Student: The target is the deacetylase PdaC domain-containing protein from Algoriphagus: MRTASIFCLLVLLSCSKPKEEAQQLSFSDQNFTTESCVGEDCATVKINWPVASESEVGDKINAAVLNRLMAYFRQDTVFDGMEAAAQDFVKSYEDFKKDFPDAPGAWAIEINVNKSYESDSLICLKFSEYEFMGGAHPNSSVNYMTFSKSNGFHLIEDQFILDKEKLLGLTKQAFRQYHDVKEGVSLEEDDRFFLPEEGFFLPNAVGYEGDSLKLTYIPYEIGPYVMGYTELGFSLKELDGIVKK

The starting minibinder is: RRKFDMFDIRRFFDLFLAFLRYLKEKGIKEVTEENLEEFFKENDDFSDFPGFSAKRILSFFQDKGSPDDIYKLLN

Folding the sequences together gives this model.
């Protein structure tokens, strides 16, 4: 009895650090808008995104999101805030108009970020982007960032896809059905698609949305603009053991 | 290869501007795969960009302007 009481006290006195609990996250909307004109034509920027409440996890998510938003303007430059990134874009517009004064139209970038999924362990943000920098039509894209709620780290594909080979196979089958690729014809033989030497690939836009994993090929990614988006998805139930949840 | 997203659209646009300036300097009035390949030979700044197929790059350029629109920009 007395020896057992000493062991209990020693265990209490040697307290290991408690496991770090998942952060409580709330989000508020942030927006940024600017405009600059060369004569009657203007370059415009409109960006809306969620900002996590201040915490160790929230701060990491917010930093990763902000860095991604600024990289839309120039990938190899770390800007001192969104104003500096947008001023670089406007400068590029002014230089373009100087070099090509008869070029019609004004430039626009529009980015909207929304929380598309949340579980006990993951948060996913969907990036919807629109740009017009002249030419016959605007361009648009989608992408995702998936974060661990326990540490705020941005997860790359290998960190949330548990069975890449199986997901690739499911995606290729759905892709073939989506585009009416005839049985027995390879994607290479079909010849409608932009394929590397390695063949079929998962799209850049892979993320969680509602009860599904979305896999979206954007215009130009695997075919010409007129092909448009290829929008594939699987319920998370179908992907049990294939992706994290 | 690199997955395609908005960063690649911006890089395509930067490539397009540089290519238009190159064509204007050379007095070349049309966009062709041969002219694009010659541009890459003369301009190392885009050395990692051709990781996309020439078919994709040319498709993007053709969507940015018809030959008549590009001719107007170059003159």
């Amino acid at each position: 009895m007395r020896t057992a009481s000493i062991f209990c006290l020693l265990v209490l006195l040697s307290c290991s650090k408690p496991k770090e609990e998942a952060q409580q996250l709330s989000f508020s909307d942030q927006n940024f808008t600017t405009e600059s004109c060369v004569g009657e034509d203007c370059a415009t920027v409109k960006i809306n995104w969620p900002v996590a409440s201040e915490s160790e996890v929230g701060d990491k998510i917010n930093a990763a999101v902000l860095n991604r938003l600024m990289a839309y303007f120039r990938q190899d430059t770390v800007f001192d805030g969104m104003e500096a990134a947008a001023q670089d874009f406007v400068k590029s517009y002014e230089d373009f108009k100087k070099d090509f004064p008869d070029a019609p139209g004004a430039w626009a970038i529009e980015i909207n970020v929304n929380k598309s999924y949340e579980s006990d362990s993951l948060i996913c943000l969907k990036f919807s982007e629109y740009e017009f920098m002249g030419g016959a039509h605007p361009n648009s894209s989608v992408n995702y960032m998936t974060f661990s709620k326990s540490n705020g780290f941005h997860l790359i594909e290998d960190q949330f896809i548990l069975d890449k080979e199986k997901l690739l196979g499911l995606t290729k089958q759905a892709f073939r059905q989506y585009h009416d690729v005839k049985e027995g014809v390879s994607l290479e033989e079909d010849d409608r698609f932009f394929l590397p030497e390695e063949g079929f690939f998962l799209p850049n836009a892979v993320g969680y949305e509602g009860d599904s994993l979305k896999l979206t090929y954007i215009p130009y990614e695997i075919g010409p603009y007129v092909m448009g988006y290829t929008e594939l998805g699987f319920s998370l139930k179908e992907l049990d053991g294939i992706v994290k949840k | 290869r690199r997955k395609f997203d908005m960063f690649d659209i911006r890089r395509f646009f930067d490539l397009f501007l540089a290519f238009l300036r190159y064509l204007k300097e050379k007095g070349i009035k049309e966009v062709t795969e041969e002219n694009l390949e010659e541009f890459f030979k003369e301009n190392d700044d885009f050395s990692d960009f051709p990781g996309f197929s020439a078919k994709r790059i040319l498709s993007f350029f053709q969507d940015k302007g018809s030959p008549d629109d590009i001719y107007k920009l170059l003159n």

Tutor: All structures and binding changes here come from computational prediction, not measurement.

Student: The first mutant is R1M+D8N. Binder R1 grazes target P196 and E198, while D8 has no stable contact. Is the binder predicted to become less effective?

Tutor: No, about equally effective, so the starting design remains our reference. Neither new residue engages the target, and there was probably little to lose.

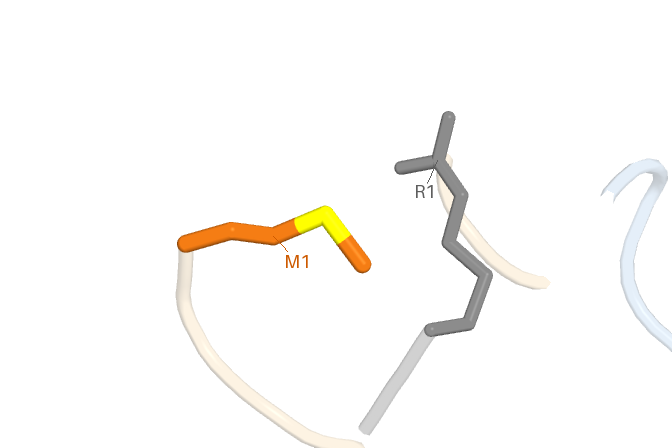
R1M, with the old binder overlaid on the new pose and no target residue near enough to draw; close-ups show old side chains in gray, new ones in orange and target residues in blue. In every panel, a dashed line is a polar contact in that particular model; only those that persist from model to model count as bonds in the text.

Student: In D14Q+K64V, binder D14 has no steady partner and K64 hydrogen-bonds to the backbone of target G134. Is predicted affinity gained or lost?

Tutor: Neither; it is roughly conserved. Q14 brushes target F73 and R74. V64 bonds through its backbone to target G135 and A136, which suggests this loop can be held without lysine.

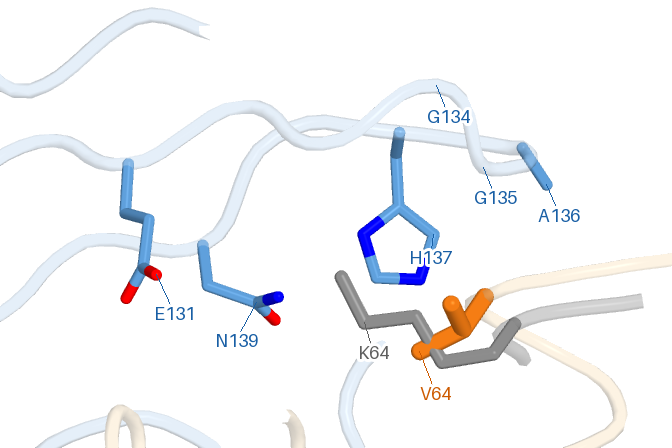
K64V beside target G134, G135, A136 and H137.

Student: Neither binder residue changed in R11A+D14Q has a lasting contact. How does that look for predicted binding?

Tutor: Unremarkable, with binding essentially unchanged. A11 and Q14 also stay clear of the target, and a new salt bridge from binder R10 to target E131 brings no evident benefit.

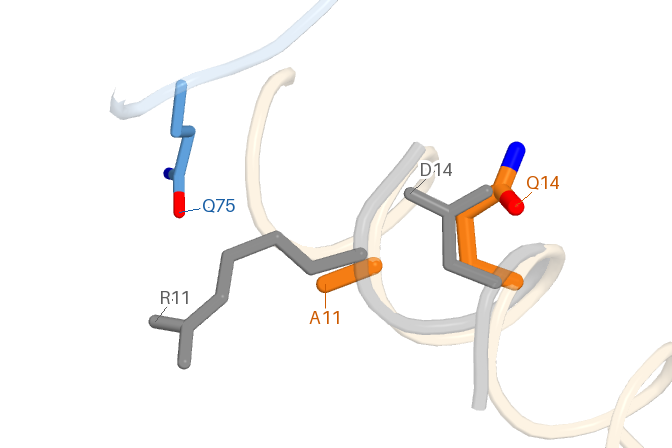
R11A and D14Q near target Q75.

Student: R11K+K64R changes the unengaged binder R11 and the lysine bonded to target G134. Does it strengthen or weaken the modelled complex?

Tutor: It does neither. K11 hydrogen-bonds to target Q75, while R64 only skims the loop around target G134. Both swaps keep the positive charge, which may explain the tolerance.

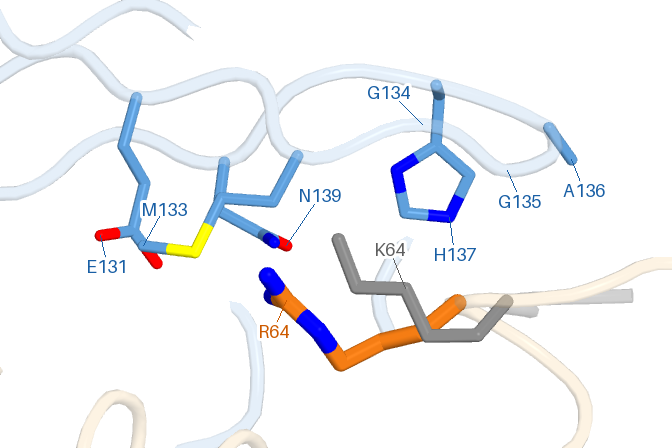
K64R beside target M133 through H137 and N139.

Student: Binder F7 rests against target R68, A71, Y72 and Q75, and I9 against target N139. Is F7Y+I9A expected to make the binder less effective?

Tutor: No, about equally effective. Y7 keeps only target Q75, and A9 loses touch. The contacts don't explain why this costs so little.

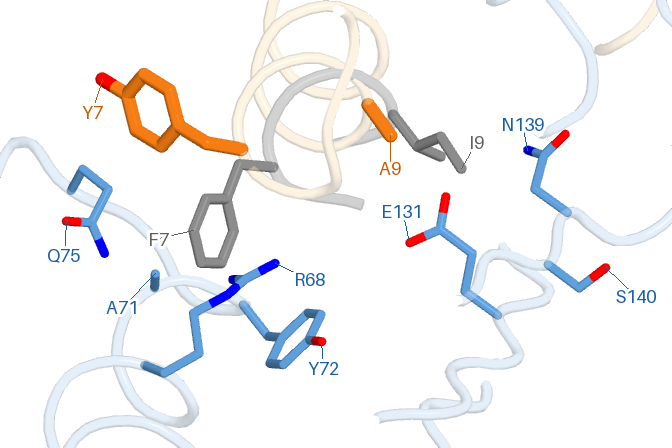
F7Y and I9A with target R68, A71, Y72, Q75 and N139.

Student: Take F13S+G65Y. Binder F13 lies against target W107 and M133, and G65 has no regular contact. Does predicted affinity rise or fall?

Tutor: It rises greatly, and this mutant becomes the reference. S13 still touches target M133 and hydrogen-bonds to target E131. Y65 covers target G134 and G135 and bonds to the M133 backbone. A small hydroxyl may suit the nearby carboxylate, and glycines leave room for a ring to lie close, but the mutations' contributions can't be separated.

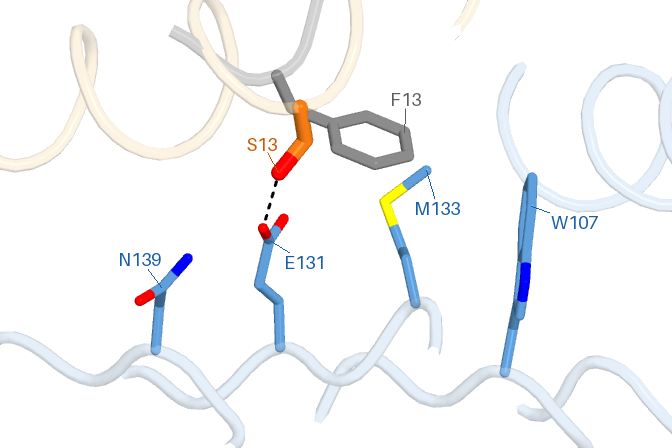
F13S with target W107, E131, M133 and N139.

Student: Binder F4 nestles against target I218, Y220 and E221. R10 leans on target Y72, bonds to the Y72 and F73 backbone, and pairs with target E131. What is the binding forecast for F4Q+R10A?

Tutor: Poor; binding deteriorates sharply, so the reference stays. Q4 makes no stable contact, and A10 retains only its packing on target Y72. Losing the ring's nonpolar surface, the arginine's polar network or both could be responsible.

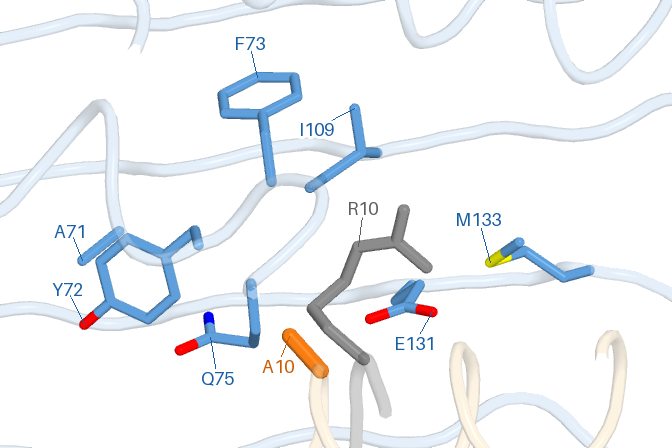
R10A with target Y72, F73, I109 and E131.

Student: Binder D14 now forms a salt bridge with target R74, and S59 has no steady partner. Does D14Q+S59Y strengthen or weaken the predicted complex?

Tutor: It strengthens it, and we carry both mutations into the reference. Q14 lies along target R74 and hydrogen-bonds to the target F73 backbone, while Y59 packs against target F194. Since D14Q appeared earlier in neutral mutants, the added aromatic contact is a tempting explanation, but the background differs and neither mutation is isolated.

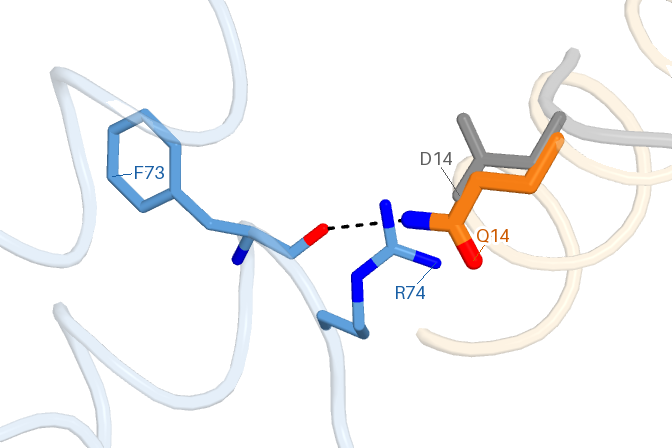
D14Q beside target F73 and R74.

Student: Binder K3 touches target F201 and bonds to the target L202 backbone, while D5 just reaches target N204. Does K3I+D5K make the binder less effective in the prediction?

Tutor: Yes, far less. Neither replacement holds a contact, and binder F4 loses target N204, Y220 and E221, with binder F7 moving into that area. The binder's N-terminal loop seems to be dislodged.

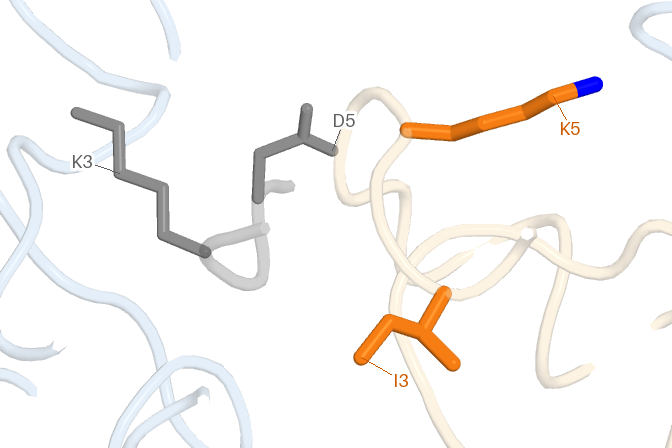
K3I and D5K, with the old binder overlaid on the new pose and no target residue near enough to draw.

Student: Binder F4 packs against target Y220 and E221, its backbone bonded to target N204, and R21 pairs with target D99. Would F4L+R21K be expected to gain or lose affinity?

Tutor: Neither, and the reference is unchanged. L4 reproduces the phenylalanine's contacts, and K21 keeps the salt bridge. Nonpolar bulk at binder position 4 and a positive charge at 21 appear sufficient.

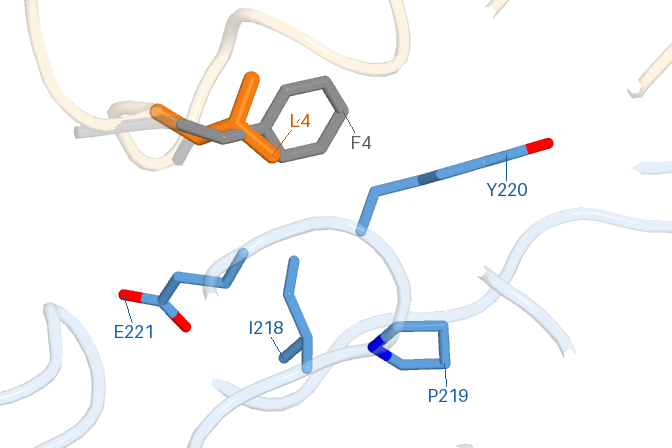
F4L with target I218, P219, Y220 and E221.

Student: D5K+I9V alters the binder aspartate that brushes target N204 and the isoleucine touching target N139 and I218. How does modelled binding look?

Tutor: Poor; it falls steeply. K5 has no stable partner, V9 keeps only target N139, and binder K3 and F4 lose their hydrogen bonds to the target. D5K is the likelier cause, since it recurs with a disturbed loop and even I9A was tolerated in an earlier background.

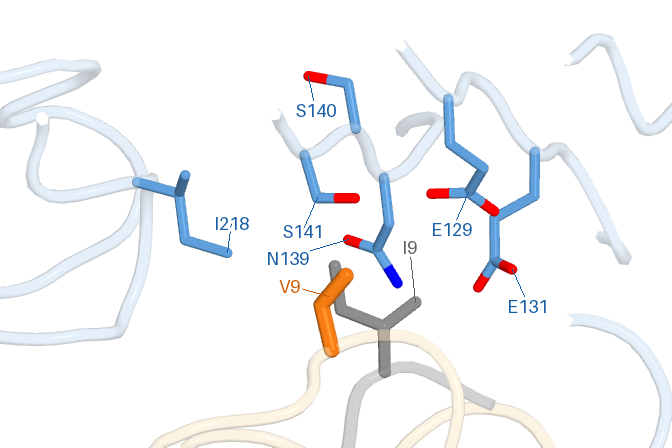
I9V with target N139, S140, S141 and I218.

Student: What about D5L+L74F? Binder D5 lightly touches target N204, and binder L74 does the same to target F100. Is the predicted complex stronger or weaker?

Tutor: Much weaker. F74 settles against target F100, but L5 finds no partner and the same loop hydrogen bonds vanish. With an uncharged replacement faring like lysine, losing the aspartate itself looks important. It may stabilize the start of the binder's first helix or attract target R68, its salt-bridge partner in the starting design.

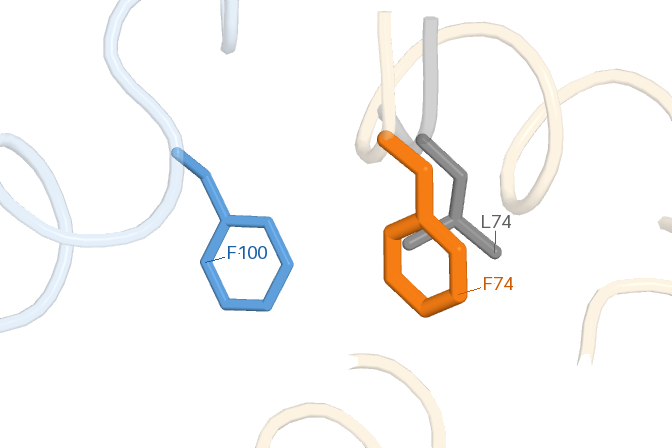
L74F beside target F100.

Student: F4A+L17K changes the binder ring beside target N204, Y220 and E221, and the leucine among target F96, W107 and M133. Is the binder predicted to be less effective?

Tutor: Yes, by a wide margin. A4 only grazes target N204, K17 keeps just target W107, and binder F7 shifts toward the site F4 vacates. Alanine is probably too small, and lysine's charge may be unwelcome in a hydrophobic patch; either could account for the drop.

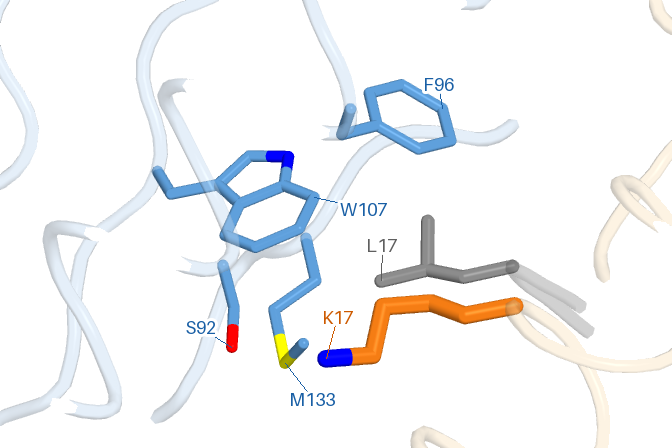
L17K with target S92, F96, W107 and M133.

Student: In K3Y+L17I, binder K3 starts against target F201 and L202, and L17 against target F96, W107 and M133. Is affinity predicted to go up or down?

Tutor: Neither; it holds about level, and we keep the reference. Y3 stays on target F201 without the bond to L202, suggesting that bond is dispensable. I17 preserves the leucine's contacts, as one might expect from a similar nonpolar side chain.

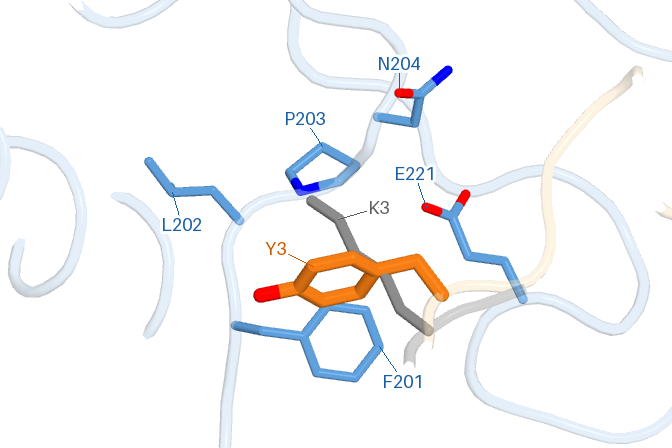
K3Y with target F201, L202, P203, N204 and E221.

Student: Binder D63 hydrogen-bonds to target H137 and Y220, and L73 rests on target F100 and A103. How does D63E+L73E look for computed binding?

Tutor: Poor, with a large decline. E63 still bonds to both partners, though its backbone bond to target H137 is gone. E73 merely skims the area around target F96 and F100. A carboxylate facing that nonpolar surface is a plausible cause, but the longer acid at binder position 63 may contribute.

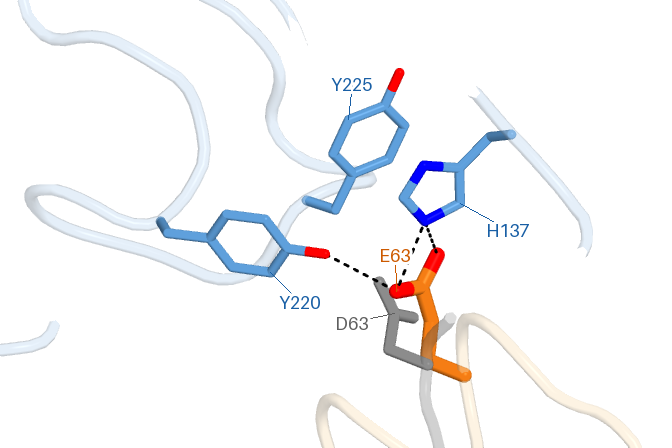
D63E with target H137, Y220 and Y225.

Student: Binder M6 contacts target R68 and N143, and F60 contacts target F194 and Y220. Does M6K+F60R strengthen or weaken the modelled complex?

Tutor: It weakens it greatly. K6 only brushes target N204, R60 keeps target Y220 but loses F194, and binder K3 and F4 shed contacts. Lysine may be repelled by target R68, and arginine may be a poor substitute for a ring between aromatic residues.

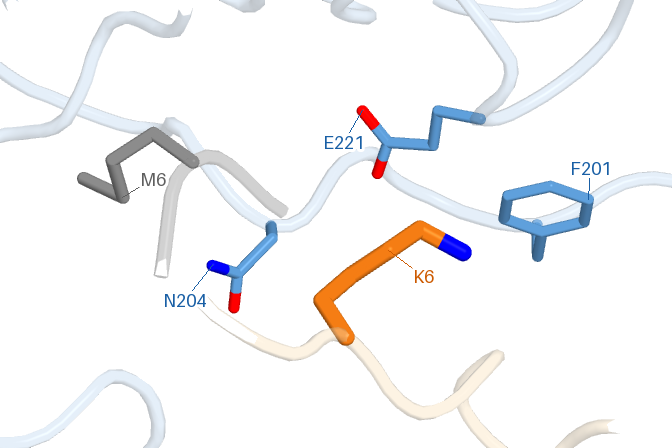
M6K, with the old binder overlaid on the new pose, near target F201, N204 and E221.

Student: K3W+I9Y replaces the binder lysine at target F201 and L202 and the isoleucine at target N139 and I218. Does it leave the binder less effective, as predicted?

Tutor: Yes, much less. W3 has no steady contact. Y9 spreads onto target S140 and S141 and bonds to the backbone of target S140 and P219, but binder R10 loses its salt bridge to target E131. The larger rings may displace their neighbours, outweighing the added bonds.

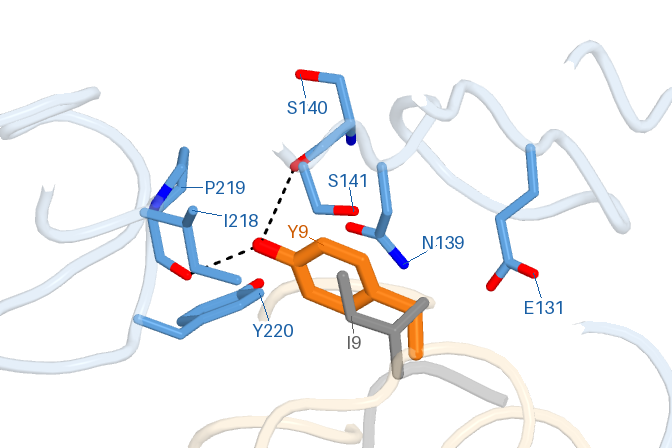
I9Y with target N139, S140, S141, I218, P219 and Y220.

Student: Which design comes out best overall?

Tutor: The one carrying F13S+D14Q+S59Y+G65Y, with a confidently modelled interface and far better predicted binding than the start. Its sequence is: RRKFDMFDIRRFSQLFLAFLRYLKEKGIKEVTEENLEEFFKENDDFSDFPGFSAKRILYFFQDKYSPDDIYKLLN

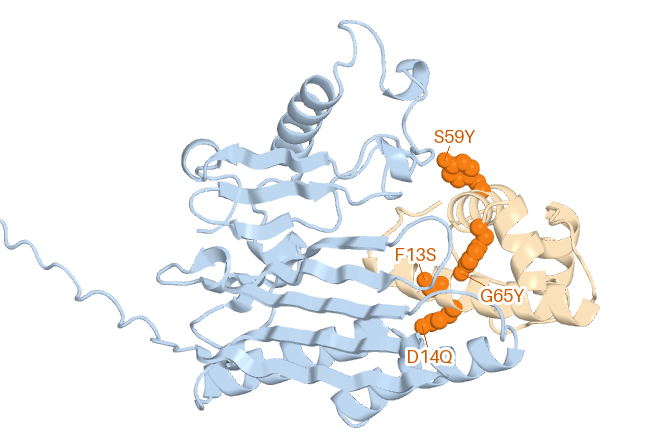
The final complex, with the target in pale blue, the binder in pale orange and side chains that differ from the start as orange spheres.

Student: What does this target want from a binder?

Tutor: The predictions favor nonpolar side chains on its aromatic patches: phenylalanine or leucine at binder position 4 against target Y220, leucine or isoleucine at 17 against target F96 and W107, and leucine at 73 against target F100. They also favor binder Y59 and F60 on target F194, Y65 over target G135, and M6 beside target R68.

Among polar residues, they favor binder R10 and S13 at target E131, Q14 at the target F73 backbone, a positive residue at 21 for target D99, and D63 at target H137 and Y220. Binder D5 seems worth keeping despite its slight contact, whereas positions 1, 8, 11 and 64 tolerate the changes tried.

They argue against a small or polar residue at binder position 4, charges at 6, 17, 60 or 73, stripping the arginine from 10, and combining W3 with Y9. All of this comes from paired mutations, so each single-position preference remains an inference.